The target is a putative pterin-4-alpha-carbinolamine dehydratase from Pseudomonadota: MHPDGLDALLQTDWALDADGRAITRSFTFSDFNAAFGFMTRAALVAEKLNHHPEWTNVYKRVDVRLTTHDAGGLSDMDVKLARKMNDFAGQ

The starting binder is a nanobody (VHH) of 122 residues: EVQLVESGGGLVQPGGSLRLSCAASGFILSYYYMSWVRQAPGKGLEWIGRITTRGSTKYNPSLKSLVTISRDNSKNTLYLQMNSLRAEDTATYYCARTSPLYPDYIGAMGIWGQGTTVTVSS

The site centres on a target loop running from Thr12 to Gly20, flanked by helical residues such as Asp7 and Leu10 and by strand residues such as Thr24 and Asp63. All three binding loops of the nanobody take part: CDR1 meets the helix and loop, CDR2 meets the loop, and CDR3 spans the loop and strands. Numbering is sequential along each chain, with no antibody scheme applied. Every structure and outcome here is a computational prediction, and none has been measured.

## Trial 1: R54G and G110V

With R54G in CDR2 and G110V in CDR3, the modelled interaction gets stronger. Binder position 54 trades a salt bridge with target Asp13 for a backbone hydrogen bond to it, while position 110 stops grazing target Ala18. Binder Tyr33 also gains contact with Asp13, and binder Tyr31 reaches target His2, though some packing on target Asp17, Ala18 and Gly20 is lost. Glycine may let the loops sit closer, but neither swap is tested alone. Both are carried forward.

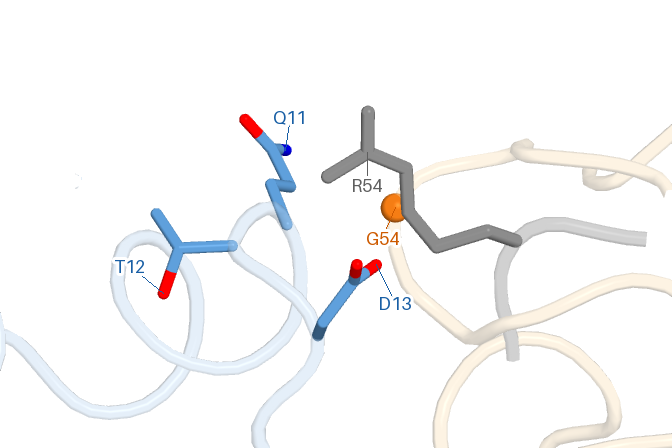
R54G beside target Gln11, Thr12 and Asp13, with the old side chain gray, the new residue orange and the target's residues blue. Dashes in these pictures mark polar contacts in a single prediction; some don't hold up in repeat predictions, and the text doesn't count them.

## Trial 2: L101E

L101E in CDR3 ranks far lower than the best design so far and is dropped. The leucine packs against target Asp63 and makes a backbone hydrogen bond to target Arg61. The variant has no reliable pose, but glutamate would put a negative charge beside that aspartate, so repulsion is a plausible cause.

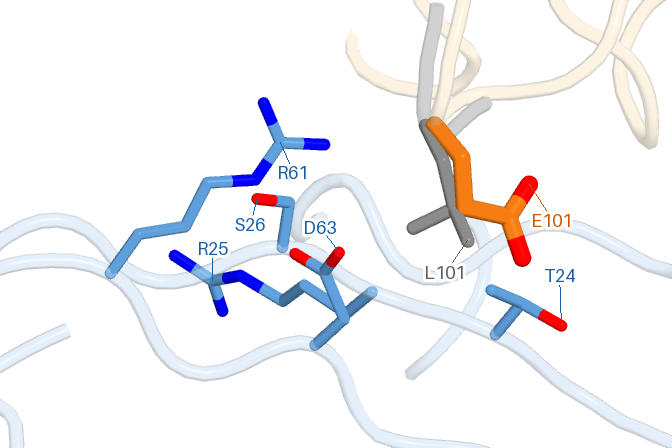
L101E laid onto the earlier pose, near target Thr24, Arg61 and Asp63.

## Trial 3: Y31K

The predicted effect of Y31K in CDR1 is strongly negative. The tyrosine rests against target His2, Leu10 and Leu16, hydrogen-bonds to Asp7 and pairs its backbone with that of Leu16. The lysine variant cannot be placed with confidence. A flexible, charged chain is probably a poor substitute for a ring on this partly hydrophobic patch, and the tyrosine stays.

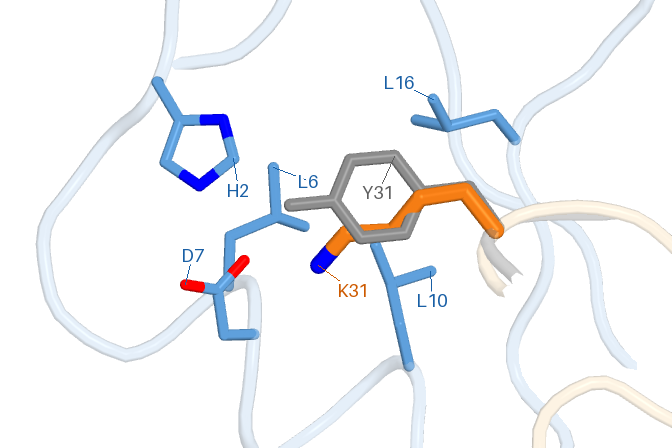
Y31K laid onto the earlier pose, among target His2, Asp7, Leu10 and Leu16.

## Trial 4: Y33F and P100I

Combining Y33F in CDR1 with P100I in CDR3 makes the modelled interaction much weaker, leaving no trustworthy pose. Binder Tyr33 hydrogen-bonds to the backbone of target Asp13, and binder Pro100 lies against target Ala15 and Thr24. Phenylalanine lacks the hydroxyl, while branched isoleucine could crowd the strand or reshape CDR3. Either might be responsible, and neither is kept.

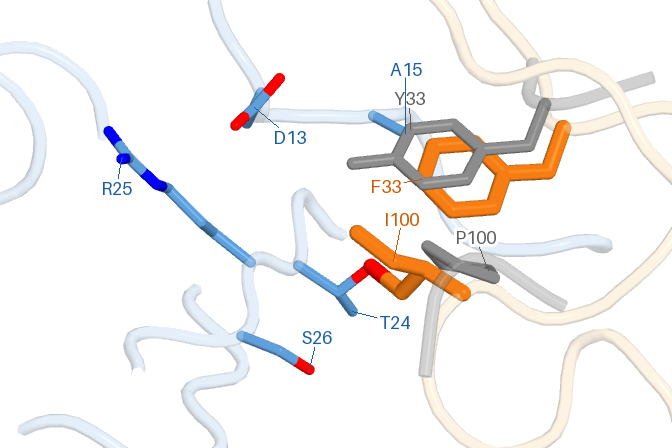
Y33F and P100I near target Asp13, Ala15 and Thr24.

## Trial 5: Y31N and T53W

Y31N together with T53W in CDR2 ranks far lower, and the pair is discarded. Asparagine removes the ring that covers target Leu10 and Leu16. Binder Thr53 sits against target Trp14 and Ala15 and hydrogen-bonds to the target backbone, a close fit that may leave no room for tryptophan. The new pose is uncertain, and the two effects cannot be separated.

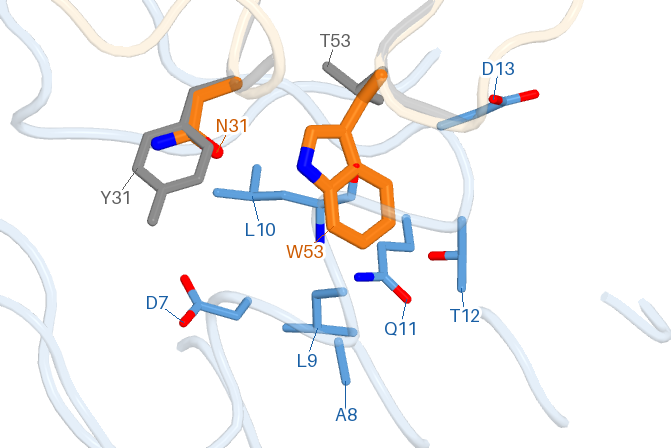
Y31N and T53W laid onto the earlier pose, along target Asp7 to Asp13.

## Trial 6: G54R and L101F

G54R with L101F leaves the ranking about unchanged, so the best design so far stands. The arginine restores the salt bridge to target Asp13, while binder Tyr33 loses its hold on that residue and binder Tyr31 leaves target His2. The phenylalanine spreads over target Thr24, Arg25, Asp63 and Val64, and packing on Asp17 and Gly20 returns. Gains and losses may cancel.

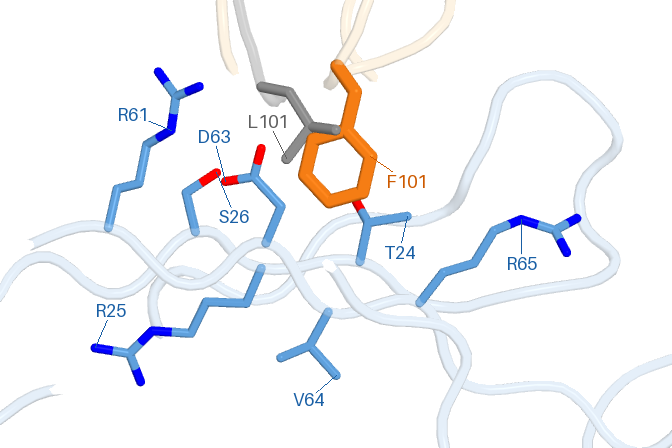
L101F beside target Thr24, Arg25, Asp63 and Val64.

## Trial 7: P100S

P100S has a positive predicted effect and is carried forward. Where proline only rests against target Ala15 and Thr24, serine hydrogen-bonds to both the backbone and the side chain of Thr24. Neighbouring binder Leu101 also gains packing against target Arg25. A small hydroxyl side chain seems well suited to the polar groups on this strand.

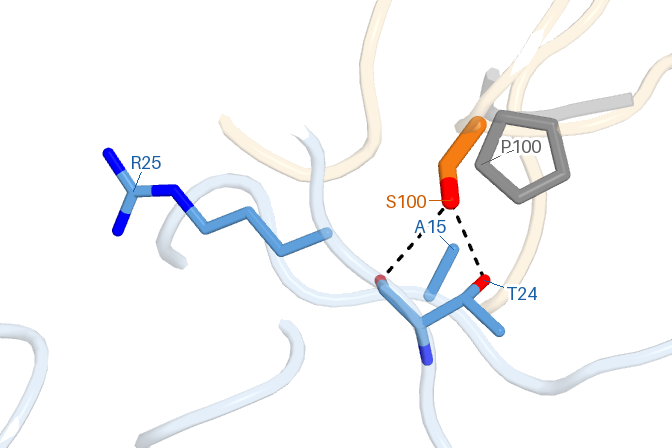
P100S beside target Ala15, Thr24 and Arg25.

## Trial 8: Y31F and Y102D

The modelled interaction gets weaker with Y31F and the CDR3 swap Y102D, and both are dropped. Phenylalanine keeps the ring packing and backbone pairing but loses the hydrogen bond to target Asp7. Binder position 102 only skims the target before and after. The missing hydroxyl at 31 is a likely cause, although the new charge at 102 could contribute.

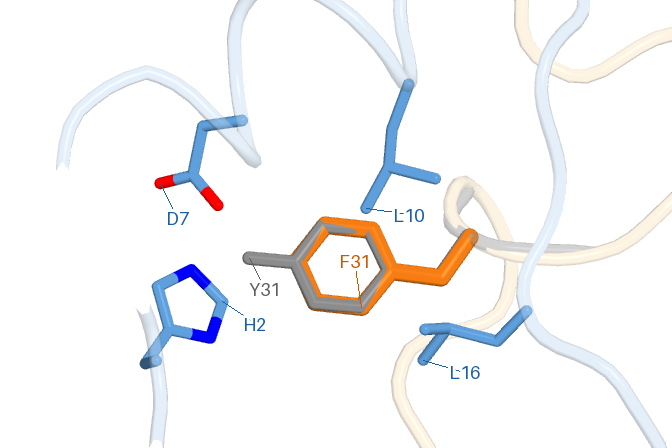
Y31F among target His2, Asp7, Leu10 and Leu16.

## Trial 9: Y31I and S100Y

A design carrying Y31I and S100Y ranks far lower and is set aside, with no dependable pose. Isoleucine offers neither a flat ring for the target's leucines nor a hydroxyl for its Asp7. Tyrosine at binder position 100 is probably too long to reproduce serine's bonds to target Thr24. Either swap could account for the drop.

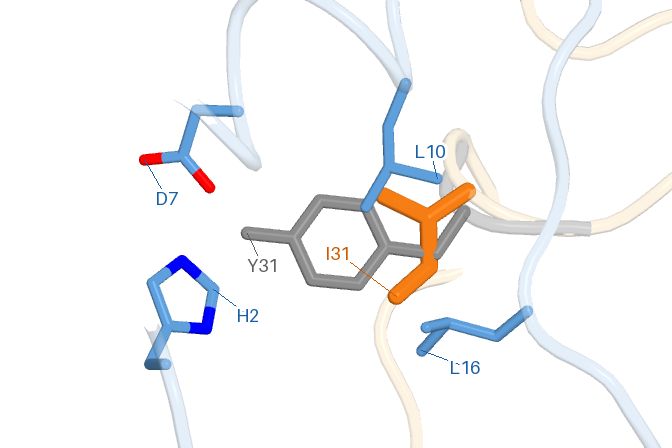
Y31I laid onto the earlier pose, near target His2, Asp7, Leu10 and Leu16.

## Trial 10: S99D

The predicted effect of S99D in CDR3 is roughly neutral, and the serine stays. Neither residue makes a lasting contact with the target in this pose, which may be why the added charge is tolerated.

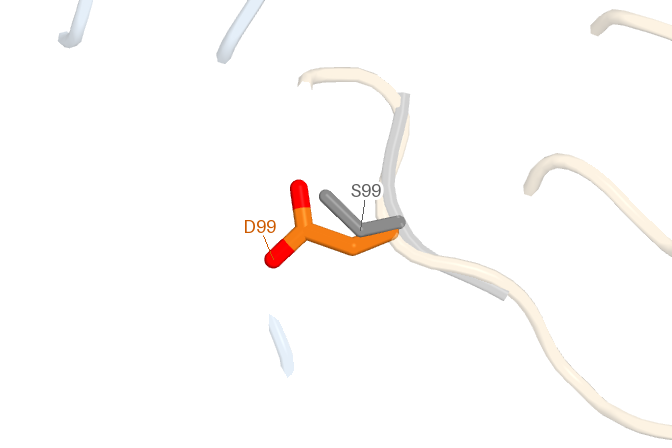
S99D, with no target residue close enough to be drawn.

## Trial 11: Y33R

Y33R weakens the modelled interaction and is not kept. Arginine still rests on target Ala15, but it leaves Asp13 and hydrogen-bonds to the backbone and side chain of target Thr24. Binder Ser100 loses those very bonds. The arginine appears to compete for a partner that is already satisfied, while giving up its own.

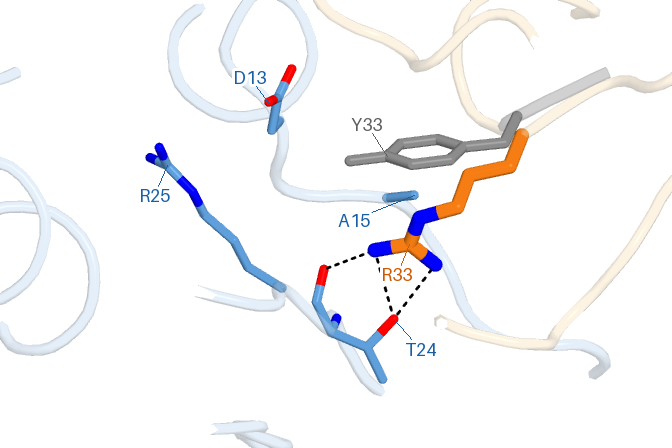
Y33R near target Asp13, Ala15 and Thr24.

## Trial 12: G54L

On its own, G54L ranks lower, so the glycine remains. Glycine's backbone hydrogen-bonds to target Thr12 and Asp13, and leucine replaces these bonds with packing along Gln11 to Asp13. Binder Tyr33 loses target Asp13 and binder Tyr31 loses target His2, while contacts form around target Asp17. This suggests that a bulky side chain at 54 tilts the binder away from its close backbone fit.

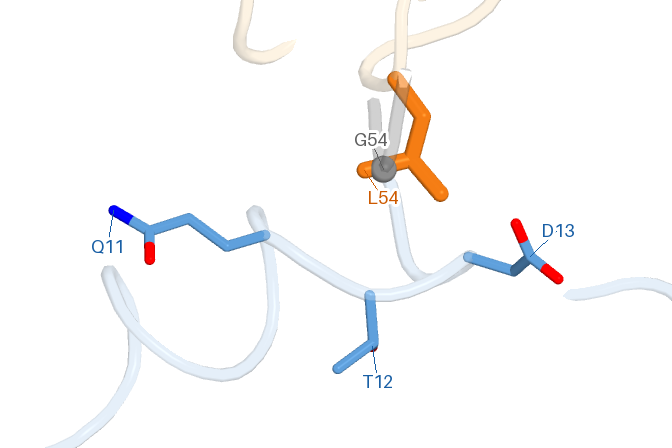
G54L beside target Gln11, Thr12 and Asp13.

## Trial 13: G54R and L101F with Ser100

G54R and L101F, now made in the binder carrying Ser100, have a strongly negative predicted effect and are rejected. Arginine exchanges glycine's backbone bonds for packing and a salt bridge with target Asp13, and binder Tyr33 again loses that residue. Phenylalanine gives up target Arg25 and Ser26 for Val64 and Arg65. The same pair is neutral alongside Pro100 in trial 6, so its cost depends on context, though the contacts do not fully explain why.

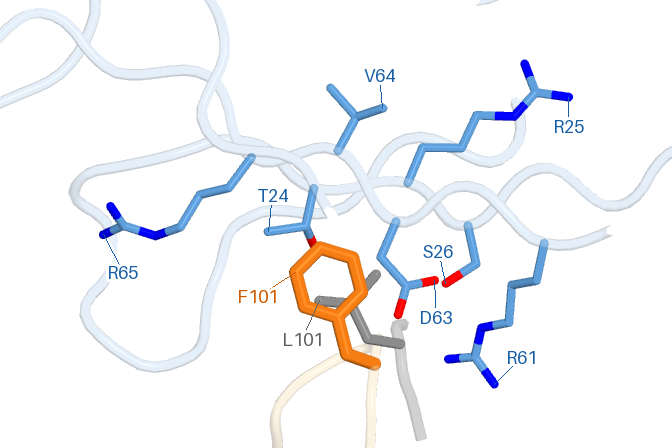
L101F among target Thr24, Arg25, Ser26, Asp63, Val64 and Arg65.

## Trial 14: I28T and V110D

With I28T in CDR1 and V110D in CDR3, the design ranks higher, and both swaps are kept. Binder position 28 has no lasting target contact either way, and the aspartate adds only a faint touch on target Ala18. The clearest change is a new hydrogen bond from binder Tyr32 to the backbone of target Asp17. The more polar residues may adjust the binder's loops indirectly, but neither can be credited alone.

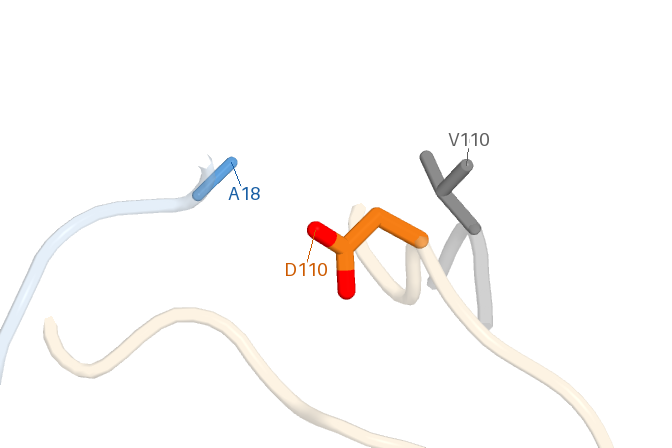
V110D near target Ala18.

## Trial 15: Y32D

Y32D in CDR1 makes the modelled interaction far weaker and is dropped. The tyrosine lies against target Leu16 and bonds to the backbone of Asp17, whereas the variant finds no convincing pose. Aspartate is probably too short to do either job, and it brings negative charge toward an already acidic loop.

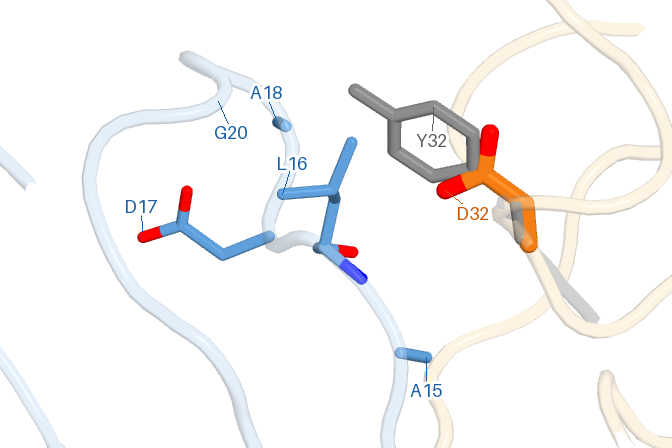
Y32D beside target Leu16, Asp17 and Ala18.

## Trial 16: S30I and Y32W

The CDR1 pair S30I and Y32W ranks much lower and is not adopted. Binder position 30 merely brushes target Leu10 in both designs. Tryptophan covers target Leu16, Asp17 and Ala18 but lacks tyrosine's hydrogen bond to the Asp17 backbone. Broader packing may fail to repay that loss, though the isoleucine could share the blame.

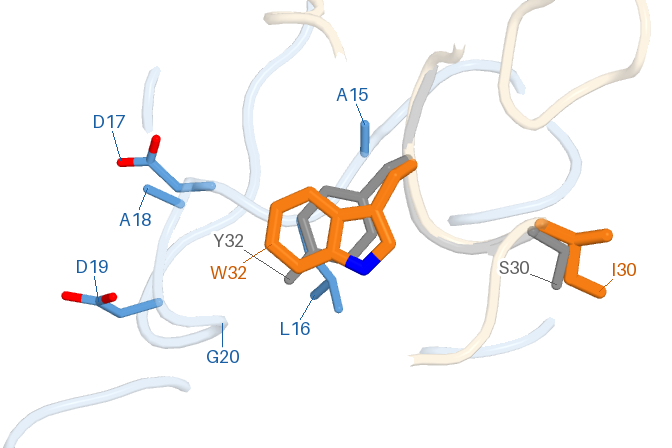
S30I and Y32W with target Ala15 to Gly20.

## Trial 17: S100L and Y102D

For S100L with Y102D, the predicted effect is strongly negative, and neither is retained. Leucine cannot make serine's side-chain hydrogen bonds to target Thr24 and finds no stable contact in their place. Binder position 102 stays at the fringe, near target Arg61. The lost bonds are the likelier cause, although Y102D is never tested alone.

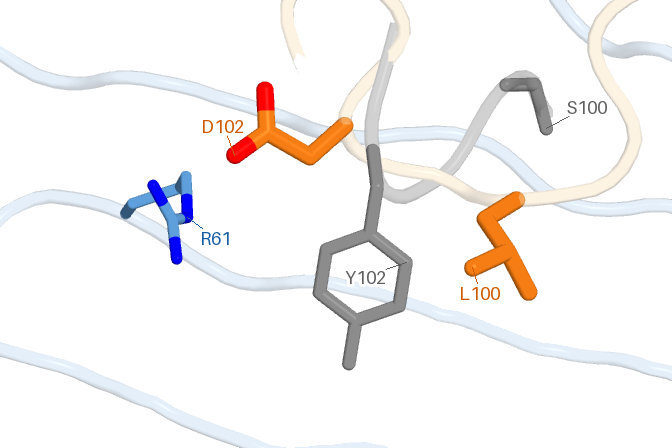
S100L and Y102D near target Arg61, with the old binder laid onto the new pose.

## Trial 18: G54R and D110G

G54R and D110G restore two starting residues, and the modelled interaction gets much weaker. The salt bridge to target Asp13 returns at the expense of glycine's backbone bonds and binder Tyr33's contacts with Asp13. Position 110 still grazes target Ala18, but binder Tyr32 loses its bond to target Asp17. Both swaps may contribute, and both are discarded.

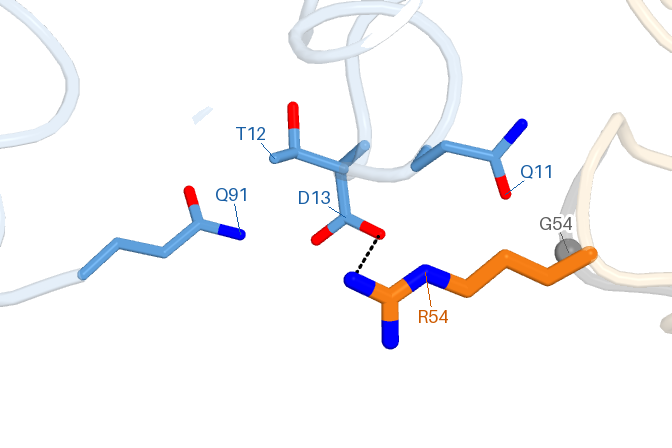
G54R near target Gln11, Thr12 and Asp13, with the old binder laid onto the new pose.

## What the predictions favor

The best design overall comes from trial 14. It carries I28T, R54G, P100S and G110D, ranks far higher than the start, and has a confidently predicted interface.

Its sequence is: EVQLVESGGGLVQPGGSLRLSCAASGFTLSYYYMSWVRQAPGKGLEWIGRITTGGSTKYNPSLKSLVTISRDNSKNTLYLQMNSLRAEDTATYYCARTSSLYPDYIGAMDIWGQGTTVTVSS

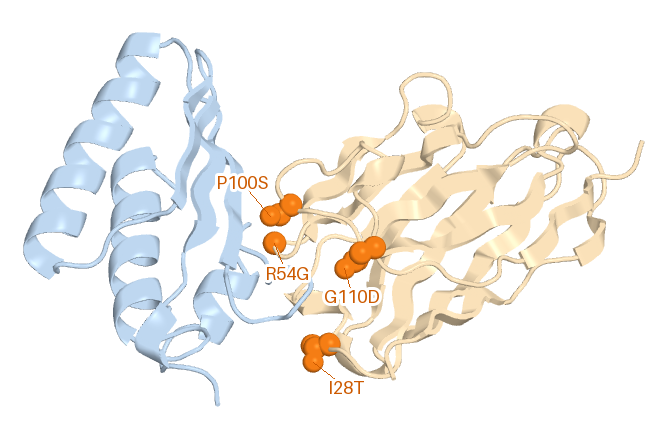
The final complex, with the target pale blue, the binder pale orange and the side chains that differ from the start as orange spheres.

The predictions favor a binder that fits closely against the target's backbone. In CDR1, that means tyrosines at 31, 32 and 33, each combining ring packing with a hydrogen bond: to target Asp7, the Asp17 backbone and the Asp13 backbone, respectively. In CDR2, it means the compact Thr52, Thr53 and Gly54 along target Thr12 to Ala15. In CDR3, Arg97 bonds to the backbone of target Ala18, a small hydroxyl side chain at 100 serves target Thr24, and leucine at 101 covers the strands. Binder Thr52 and Arg97 are never varied, so their roles rest on contacts alone.

The predictions disfavor charged replacements for the CDR1 tyrosines, an acid at 101 and, in most settings, a large side chain at 54, even one that offers a salt bridge. Bulk at 53 or 100 also looks unfavorable, while polar residues at 28 and 110 look helpful, though these readings come from paired swaps. On this target, extra packing is generally not expected to make up for the loss of well-placed hydrogen bonds.